The target was the NIF system FeS cluster assembly NifU C-terminal domain-containing protein from the Terrabacteria group.

Target sequence: MKDKEIEKKINEVLDKIRPYLENDGGSVKFNRYENGVVYVTLVGACAGCPLASSTLEDGIETALVNEIPEVIKVINEN

Starting antibody Fv, numbered sequentially along each chain: VH: QVQLVQSGAEVKKPGASVKVSCETSGYSISKSAISWVRQAPGHGLEWMGWIIPFFDMTNYAQKLQGRVTMTTDTSTSTAYMELRSLRSDDTAVYYCARAHLFTFTLLYWGQGTLVTVSS VL: DIQMTQSPSSVSASVGDRVTITCRASQGISKYLAWFQHKPGKAPKLLIYAASSLYSGVPSRFSGSGSGTDFTLTISSLQPEDFATYYCQQNYELPLTFGQGTRLEIK

This is the structural model for those sequences.
């Protein structure tokens, strides 16, 4: 599958997640996809919070890995 | 108005299980984390664990690992905490609390459920 | 686990007094600290989050300060409804942990 097609699927999943984050004053931004790794930025209310970063990275990663076989990891770049 | 309404007080024998319910209104349970906190008589507050329903994620305090299960039913907007193999030192008031998704700050609390474990 | 130690364990004060309660973390927790008020028979109430941010609906006589390991809750002019037990709680890492509480009593 081409990277552009994978990125489209990534953004579709992130669009489903984003309203839940926005309800608490945050959001998630897609940065790029490289070799199975999705890079995002957690935006808003808790940018830089260690507990939020680890917990939401794991949650977003689980959602993406379950929906998109090519995805293996999510990294929050703050 | 955000409200968390918990099930009524329970009396249990050692070795039994208890399942406390926490019905949320004014807010979708799927849009936040739910923490459970307890207070034994004469003691301070003790965090038991949390569930993030949207991500189907749980984390339990290590001392309760293997004895506690936290679940949600999004169709009824209700969270549940089940504590098994009850002991007398599990006697406490049990609270559910809606946590901020990013900071896990405990924003809104239920009224508490007294669970008494006695012979 | 991060231990949270409050001081004093109890304080007696009169209406109108300025009261200060401290909370110390066993390691740096940046600003990820909350303060709660708890009255017998009631649910705890959030007062302060992120060390110094006043929660919506909380009177301005409450304030928080500090970062790292040392934190302070201040009530600038004590009111009758402020007699309660106060807890700090870190939300820097799991498990979430509370201080042992400070009981504020009528003098």
């Amino acid at each position: 599958m081409k990277d552009k097609e994978i990125e489209k699927k990534i953004n579709e999943v992130l669009d489903k997640i984003r309203p839940y984050l926005e309800n608490d004053g945050g959001s998630v931004k897609f940065n790029r996809y490289e070799n199975g790794v999705v890079y995002v930025t957690l935006v808003g209310a808790c940018a830089g919070c260690p507990l939020a970063s680890s917990t939401l990275e794991d949650g977003i990663e689980t959602a993406l890995v379950n929906e998109i076989p090519e995805v293996i990891k999510v990294i929050n770049e703050n | 108005q955000v409200q968390l309404v918990q099930s009524g007080a329970e009396v249990k024998k050692p070795g039994a299980s208890v399942k406390v319910s926490c019905e949320t209104s004014g807010y979708s349970i799927s849009k936040s984390a739910i923490s459970w906190v307890r207070q034994a008589p004469g003691h301070g507050l003790e965090w038991m664990g949390w569930i993030i329903p949207f991500f189907d994620m749980t984390n339990y305090a290590q001392k309760l690992q293997g004895r506690v299960t936290m679940t949600t039913d999004t169709s009824t907007s209700t969270a549940y905490m089940e504590l098994r193999s009850l002991r007398s030192d599990d006697t406490a008031v049990y609270y559910c609390a809606r946590a901020h998704l990013f900071t896990f700050t405990l924003l809104y609390w239920g009224q508490g459920t007294l669970v008494t474990v006695s012979s | 686990d991060i231990q949270m130690t409050q001081s004093p364990s109890s304080v007696s004060a009169s209406v109108g007094d300025r009261v200060t309660i401290t909370c110390r973390a066993s390691q740096g927790i940046s600003k990820y600290l909350a303060w709660f008020q708890h009255k017998p028979g009631k649910a705890p109430k959030l007062l302060i989050y992120a060390a110094s941010s006043l929660y919506s609906g909380v009177p301005s006589r409450f304030s928080g300060s500090g970062s790292g390991t040392d934190f302070t809750l201040t009530i600038s002019s004590l009111q009758p409804e402020d007699f309660a037990t106060y807890y700090c709680q870190q939300n820097y890492e799991l498990p979430l942990t509370f201080g042992q509480g400070t009981r504020l009593e009528i003098k």

All structures and binding outcomes here were predicted from modeled complexes, and none was measured.

For this binder, changing VH phenylalanine 55 to arginine was predicted to hinder binding severely. The CDR-H2 ring had rested on target Ile17, Leu56, Gly59 and Ile60, and the mutant could not be placed reliably. This nonpolar helical patch probably offered a charged side chain nothing in return for shedding water.

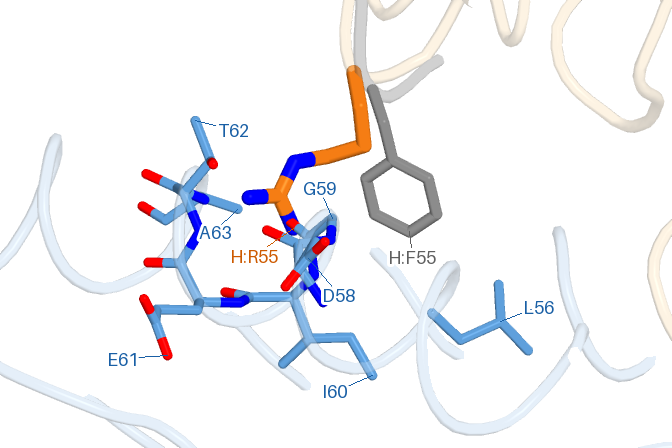
VH phenylalanine 55 (gray) to arginine (orange), overlaid on the earlier pose, with target residues including Leu56, Gly59 and Ile60 in blue. These views use one predicted model apiece and draw its polar contacts as dashes; only those that persist from model to model count as bonds in the text.

The mutant with VH alanine 33 to leucine and VH threonine 103 to serine was predicted to bind about as well as the starting design, which was retained. Neither position held a steady target contact before or after.

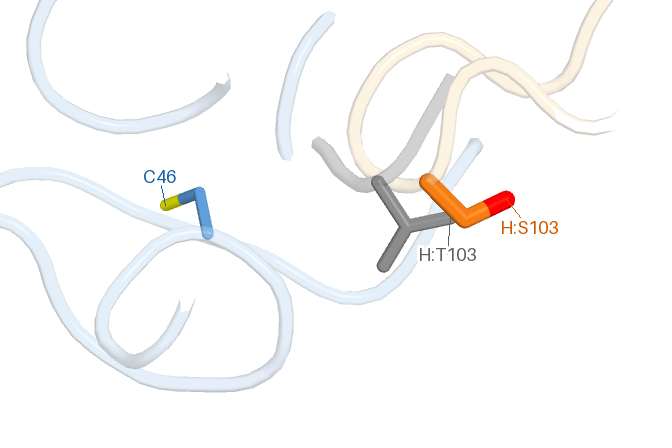
VH threonine 103 to serine, shown with target Cys46.

With VH lysine 31 to asparagine and VH phenylalanine 102 to isoleucine, computed binding came out about equal to the start, and neither edit was kept. VH Asn31 stayed on target Tyr20 but lost Asn23. In CDR-H3, VH Ile102 gave up target Gly26 and Leu56 while still covering Leu21, Asp24, Ala45 and Cys46, which apparently sufficed here.

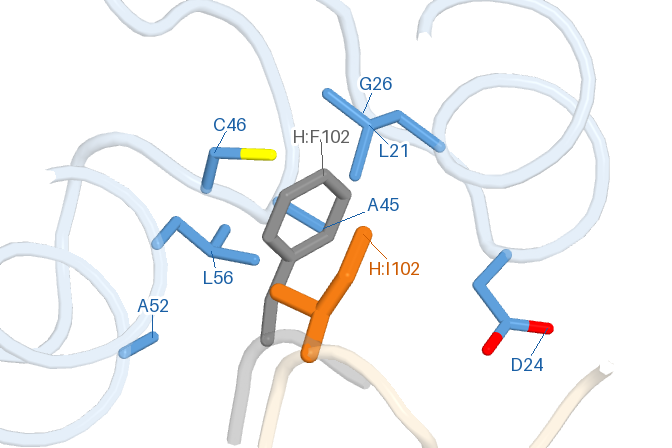
VH phenylalanine 102 to isoleucine, with target Leu21, Asp24, Cys46 and Leu56.

The edits VH leucine 101 to tyrosine and VH phenylalanine 104 to asparagine came next: predicted binding worsened. VH Tyr101 kept the backbone hydrogen bond to target Asp24 but lost leucine's packing against Leu21 and Asp24. VH Asn104 only grazed target Leu51, where the ring had covered Leu51 and Thr55. The hydrogen bond from VH His100 also disappeared. Poorer CDR-H3 packing was a likely cause, though neither edit was isolated.

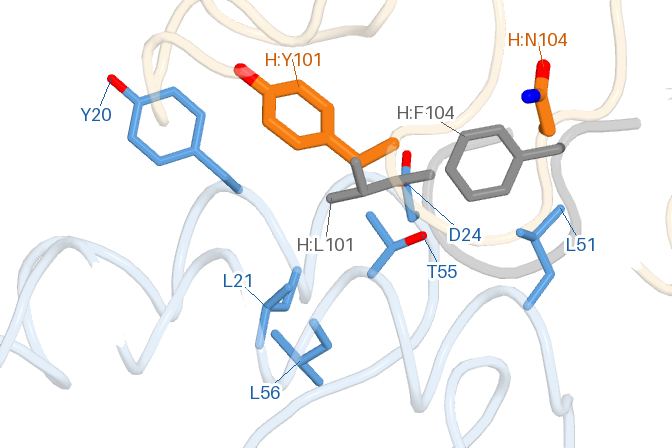
VH leucine 101 to tyrosine and phenylalanine 104 to asparagine, with target Leu21, Asp24, Leu51 and Thr55.

For the VH threonine 103 to glutamine mutant, predicted affinity stayed level, and the start remained the best design so far. Neither side chain engaged the target steadily. VH His100 lost its hydrogen bond and packing with target Asp24 at no evident cost.

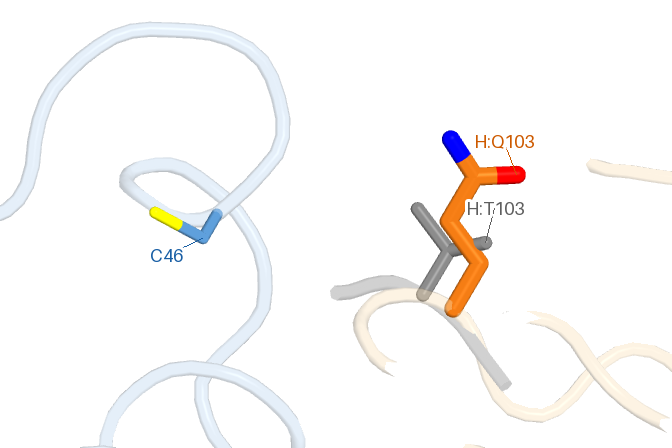
VH threonine 103 to glutamine, shown with target Cys46.

Changing VH phenylalanine 54 to aspartate greatly hindered modeled binding. The ring had lain against target Ile17 and Tyr20, and no dependable pose emerged without it. As at VH position 55, a charge seemed poorly suited to this hydrophobic surface.

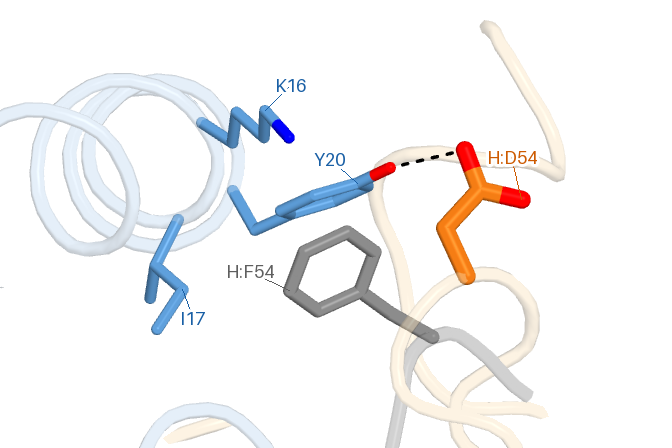
VH phenylalanine 54 to aspartate, with target Lys16, Ile17 and Tyr20.

The mutant combining VH alanine 33 to leucine with VL tyrosine 92 to asparagine was predicted to bind better, and it became the best design so far. VH Leu33 again made no steady contact. In CDR-L3, the tyrosine had leaned on target Pro50, whereas VL Asn92 merely brushed Pro50 and Leu51. These contacts did not explain the gain.

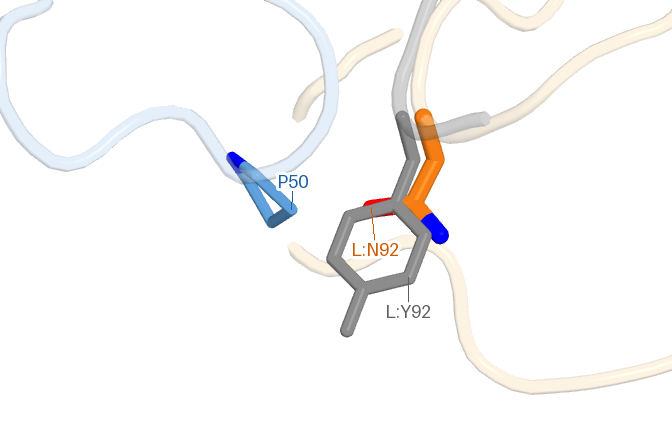
VL tyrosine 92 to asparagine, shown with target Pro50.

With VH phenylalanine 55 to isoleucine and VH phenylalanine 102 to proline, predicted binding came out far weaker than for the best design so far. VH Ile55 no longer reached target Ile60, and VH Pro102 lost target Leu21, Gly26 and Leu56 while picking up Ala45. Both edits removed aromatic surface, and proline may also have strained the loop.

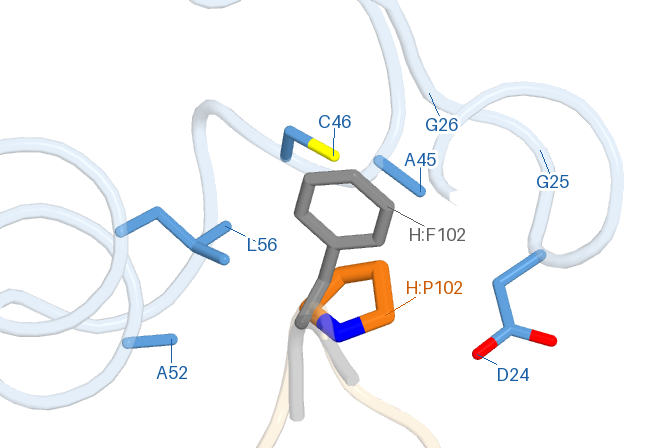
VH phenylalanine 102 to proline, with target Asp24, Gly26, Cys46 and Leu56.

Next were VH phenylalanine 54 to leucine and VL leucine 94 to isoleucine: computed binding worsened. VH Leu54 still met target Tyr20, and VL Ile94 still met target Leu51. The unchanged partners left the loss unexplained, although either new shape may have fitted less closely.

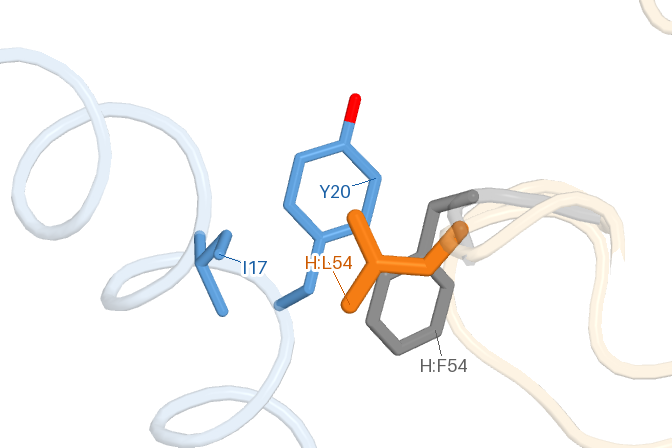
VH phenylalanine 54 to leucine, with target Ile17 and Tyr20.

For the mutant with VH phenylalanine 55 to leucine and VH histidine 100 to aspartate, predicted affinity fell. VH Leu55 kept target Gly59 but lost Ile17 and Ile60. VH His100 had hydrogen-bonded to the backbone of target Asp24, whereas VH Asp100 brought a like charge close to that residue. Repulsion and thinner packing could both have contributed.

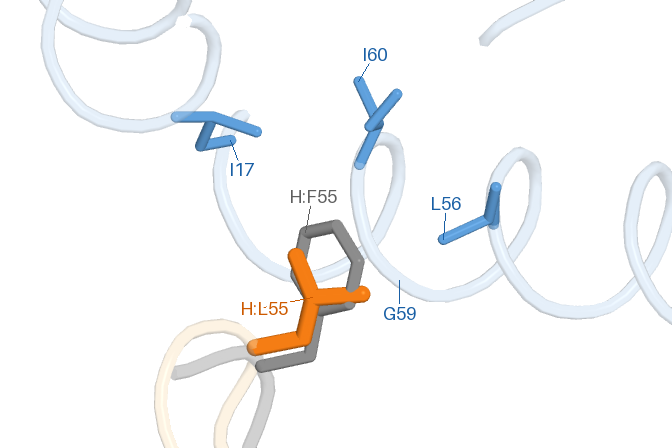
VH phenylalanine 55 to leucine, with target Ile17, Leu56, Gly59 and Ile60.

Together, VL tyrosine 32 to phenylalanine and VL asparagine 92 to methionine were neutral for predicted binding, and the mutant was set aside. The CDR-L1 ring stayed on target Cys49 and Pro50 without its hydroxyl. VL Met92 sat more fully against target Pro50 than asparagine had, with no net benefit.

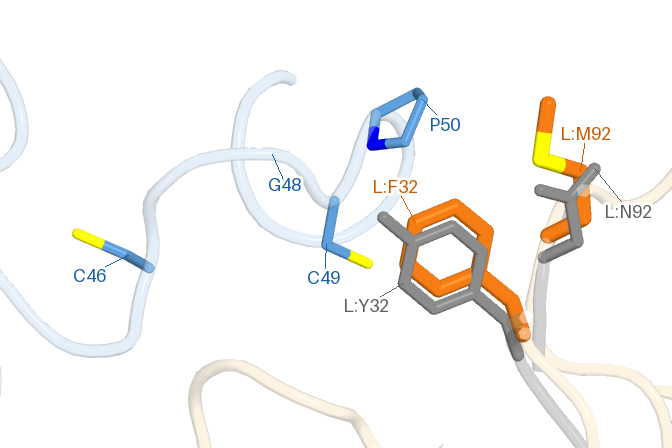
VL tyrosine 32 to phenylalanine and asparagine 92 to methionine, with target Cys49 and Pro50.

The mutant pairing VL tyrosine 32 to phenylalanine with VL leucine 94 to aspartate was predicted to bind better, and both edits were carried forward. VL Phe32 added target Gly48 to Cys49 and Pro50, while VL Asp94 stayed against target Leu51. That leucine also gained a backbone hydrogen bond with VL Asn92 and contact with VL Leu96, and VH Trp50 met target Thr55. The light chain may have settled more closely, but neither edit could be credited alone.

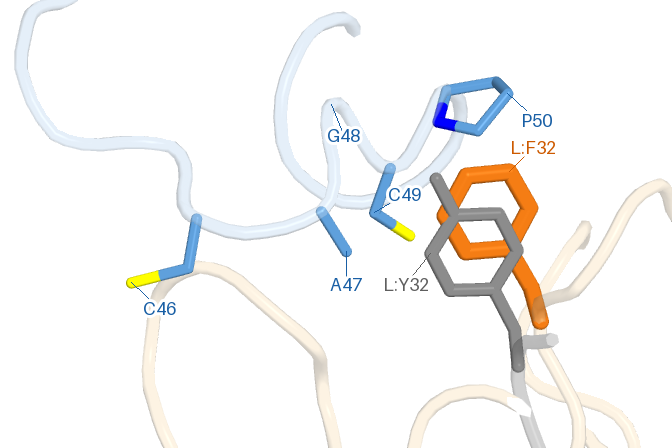
VL tyrosine 32 to phenylalanine, with target Gly48, Cys49 and Pro50.

With VH phenylalanine 104 to tyrosine and VL leucine 96 to tyrosine, modeled binding came out weaker than for the best design so far. VH Tyr104 kept target Leu51 and Ala52 and formed a hydrogen bond to Thr55, while VL Tyr96 remained on target Leu51. However, VL Phe32 lost target Gly48, and both the VL Asn92 backbone bond and the VL Asp94 contact disappeared. Larger side chains around target Leu51 may have nudged the light chain away.

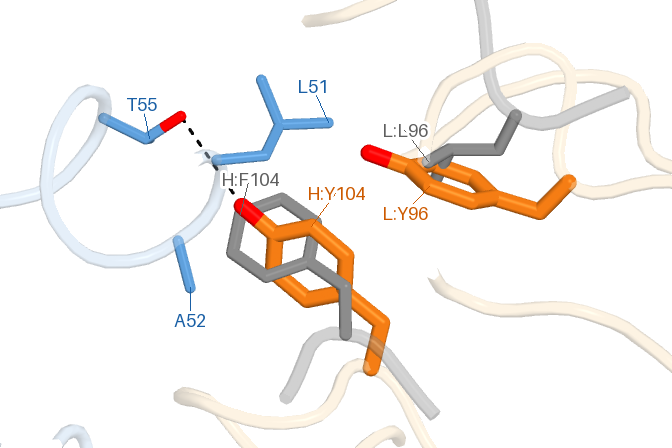
VH phenylalanine 104 to tyrosine and VL leucine 96 to tyrosine, with target Leu51, Ala52 and Thr55.

Then came VH phenylalanine 102 to isoleucine with VL aspartate 94 to threonine: predicted binding worsened sharply. VL Thr94 still touched target Leu51, but VH Ile102 lost target Leu21, Gly26 and Leu56 while gaining Cys46. VH Leu101 also left target Leu21, and VH Phe55 left target Ile60. Isoleucine had kept the Leu21 contact when it was tolerated earlier, so its effect may have depended on the surrounding sequence, or the VL edit may have been costly.

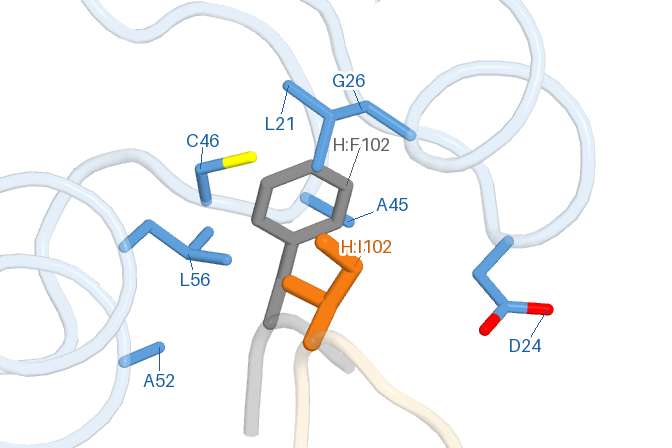
VH phenylalanine 102 to isoleucine, with target Leu21, Gly26, Ala45 and Leu56.

For the mutant with VH phenylalanine 55 to leucine and VH leucine 101 to histidine, computed affinity fell steeply. VH Leu55 exchanged target Ile60 for Leu56. VH His101 added a hydrogen bond to target Asp24 but abandoned Leu21 and Leu56. The polar gain apparently could not repay the lost hydrophobic packing.

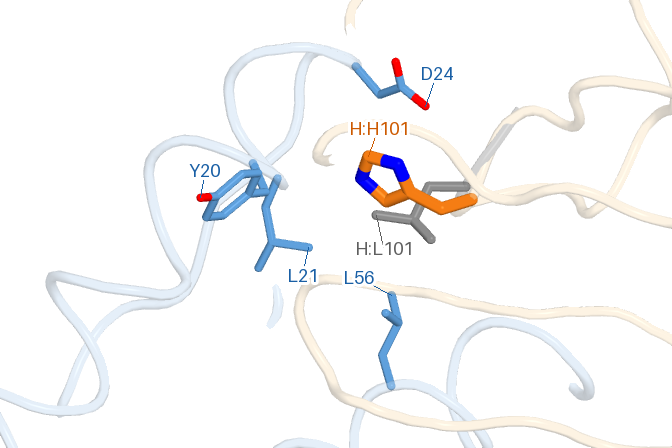
VH leucine 101 to histidine, with target Leu21, Asp24 and Leu56.

Changing VH phenylalanine 104 to histidine helped predicted binding, and the edit was kept. VH His104 lay against target Leu51 and Thr55 and hydrogen-bonded to Thr55. It left target Ala52, which formed a backbone hydrogen bond with VH Phe102, while VH Met57 gained target Asp58 and Gly59. A compact polar ring seemed to suit this partly polar site. The same light-chain contacts vanished as in the VH Tyr104 mutant, so their loss alone probably did not explain that earlier setback.

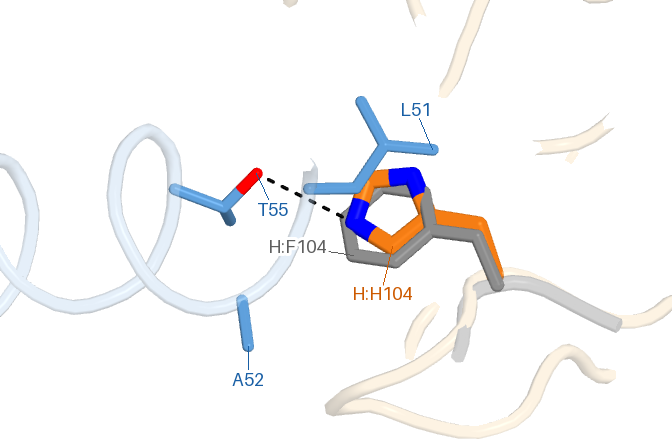
VH phenylalanine 104 to histidine, with target Leu51, Ala52 and Thr55.

This mutant was the best overall and was predicted to bind far better than the start. It carried VH Leu33 and His104 with VL Phe32, Asn92 and Asp94.

Final design: VH: QVQLVQSGAEVKKPGASVKVSCETSGYSISKSLISWVRQAPGHGLEWMGWIIPFFDMTNYAQKLQGRVTMTTDTSTSTAYMELRSLRSDDTAVYYCARAHLFTHTLLYWGQGTLVTVSS VL: DIQMTQSPSSVSASVGDRVTITCRASQGISKFLAWFQHKPGKAPKLLIYAASSLYSGVPSRFSGSGSGTDFTLTISSLQPEDFATYYCQQNNEDPLTFGQGTRLEIK

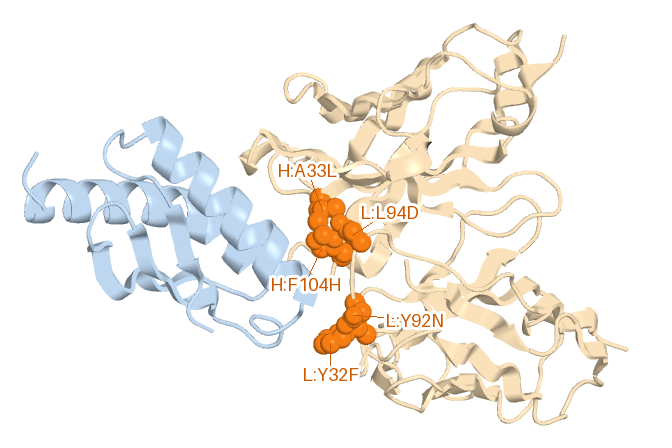
The final complex, with the target pale blue, the binder pale orange and side chains that differ from the start as orange spheres.

The predictions favored hydrophobic cover over the target's helices: VH Phe54 on target Tyr20, VH Phe55 on target Ile17, Gly59 and Ile60, and VH Leu101 and Phe102 on target Leu21 and Leu56. Target Asp24 was held by a salt bridge from VH Arg98 and by hydrogen bonds from VH His100 and the VH Leu101 backbone. At VH position 104 they favored a small ring able to both pack and hydrogen-bond to target Thr55, the only gain traced to a single edit. Either aromatic ring served at VL position 32 against target Cys49 and Pro50, and VL positions 92 and 94 accepted polar side chains.

The predictions argued most directly against charge at VH positions 54 and 55. From paired edits, they also disfavored aliphatic replacements for those rings, an acid at VH position 100, polar rings at VH position 101 and proline at VH position 102, where isoleucine was tolerated in only one setting.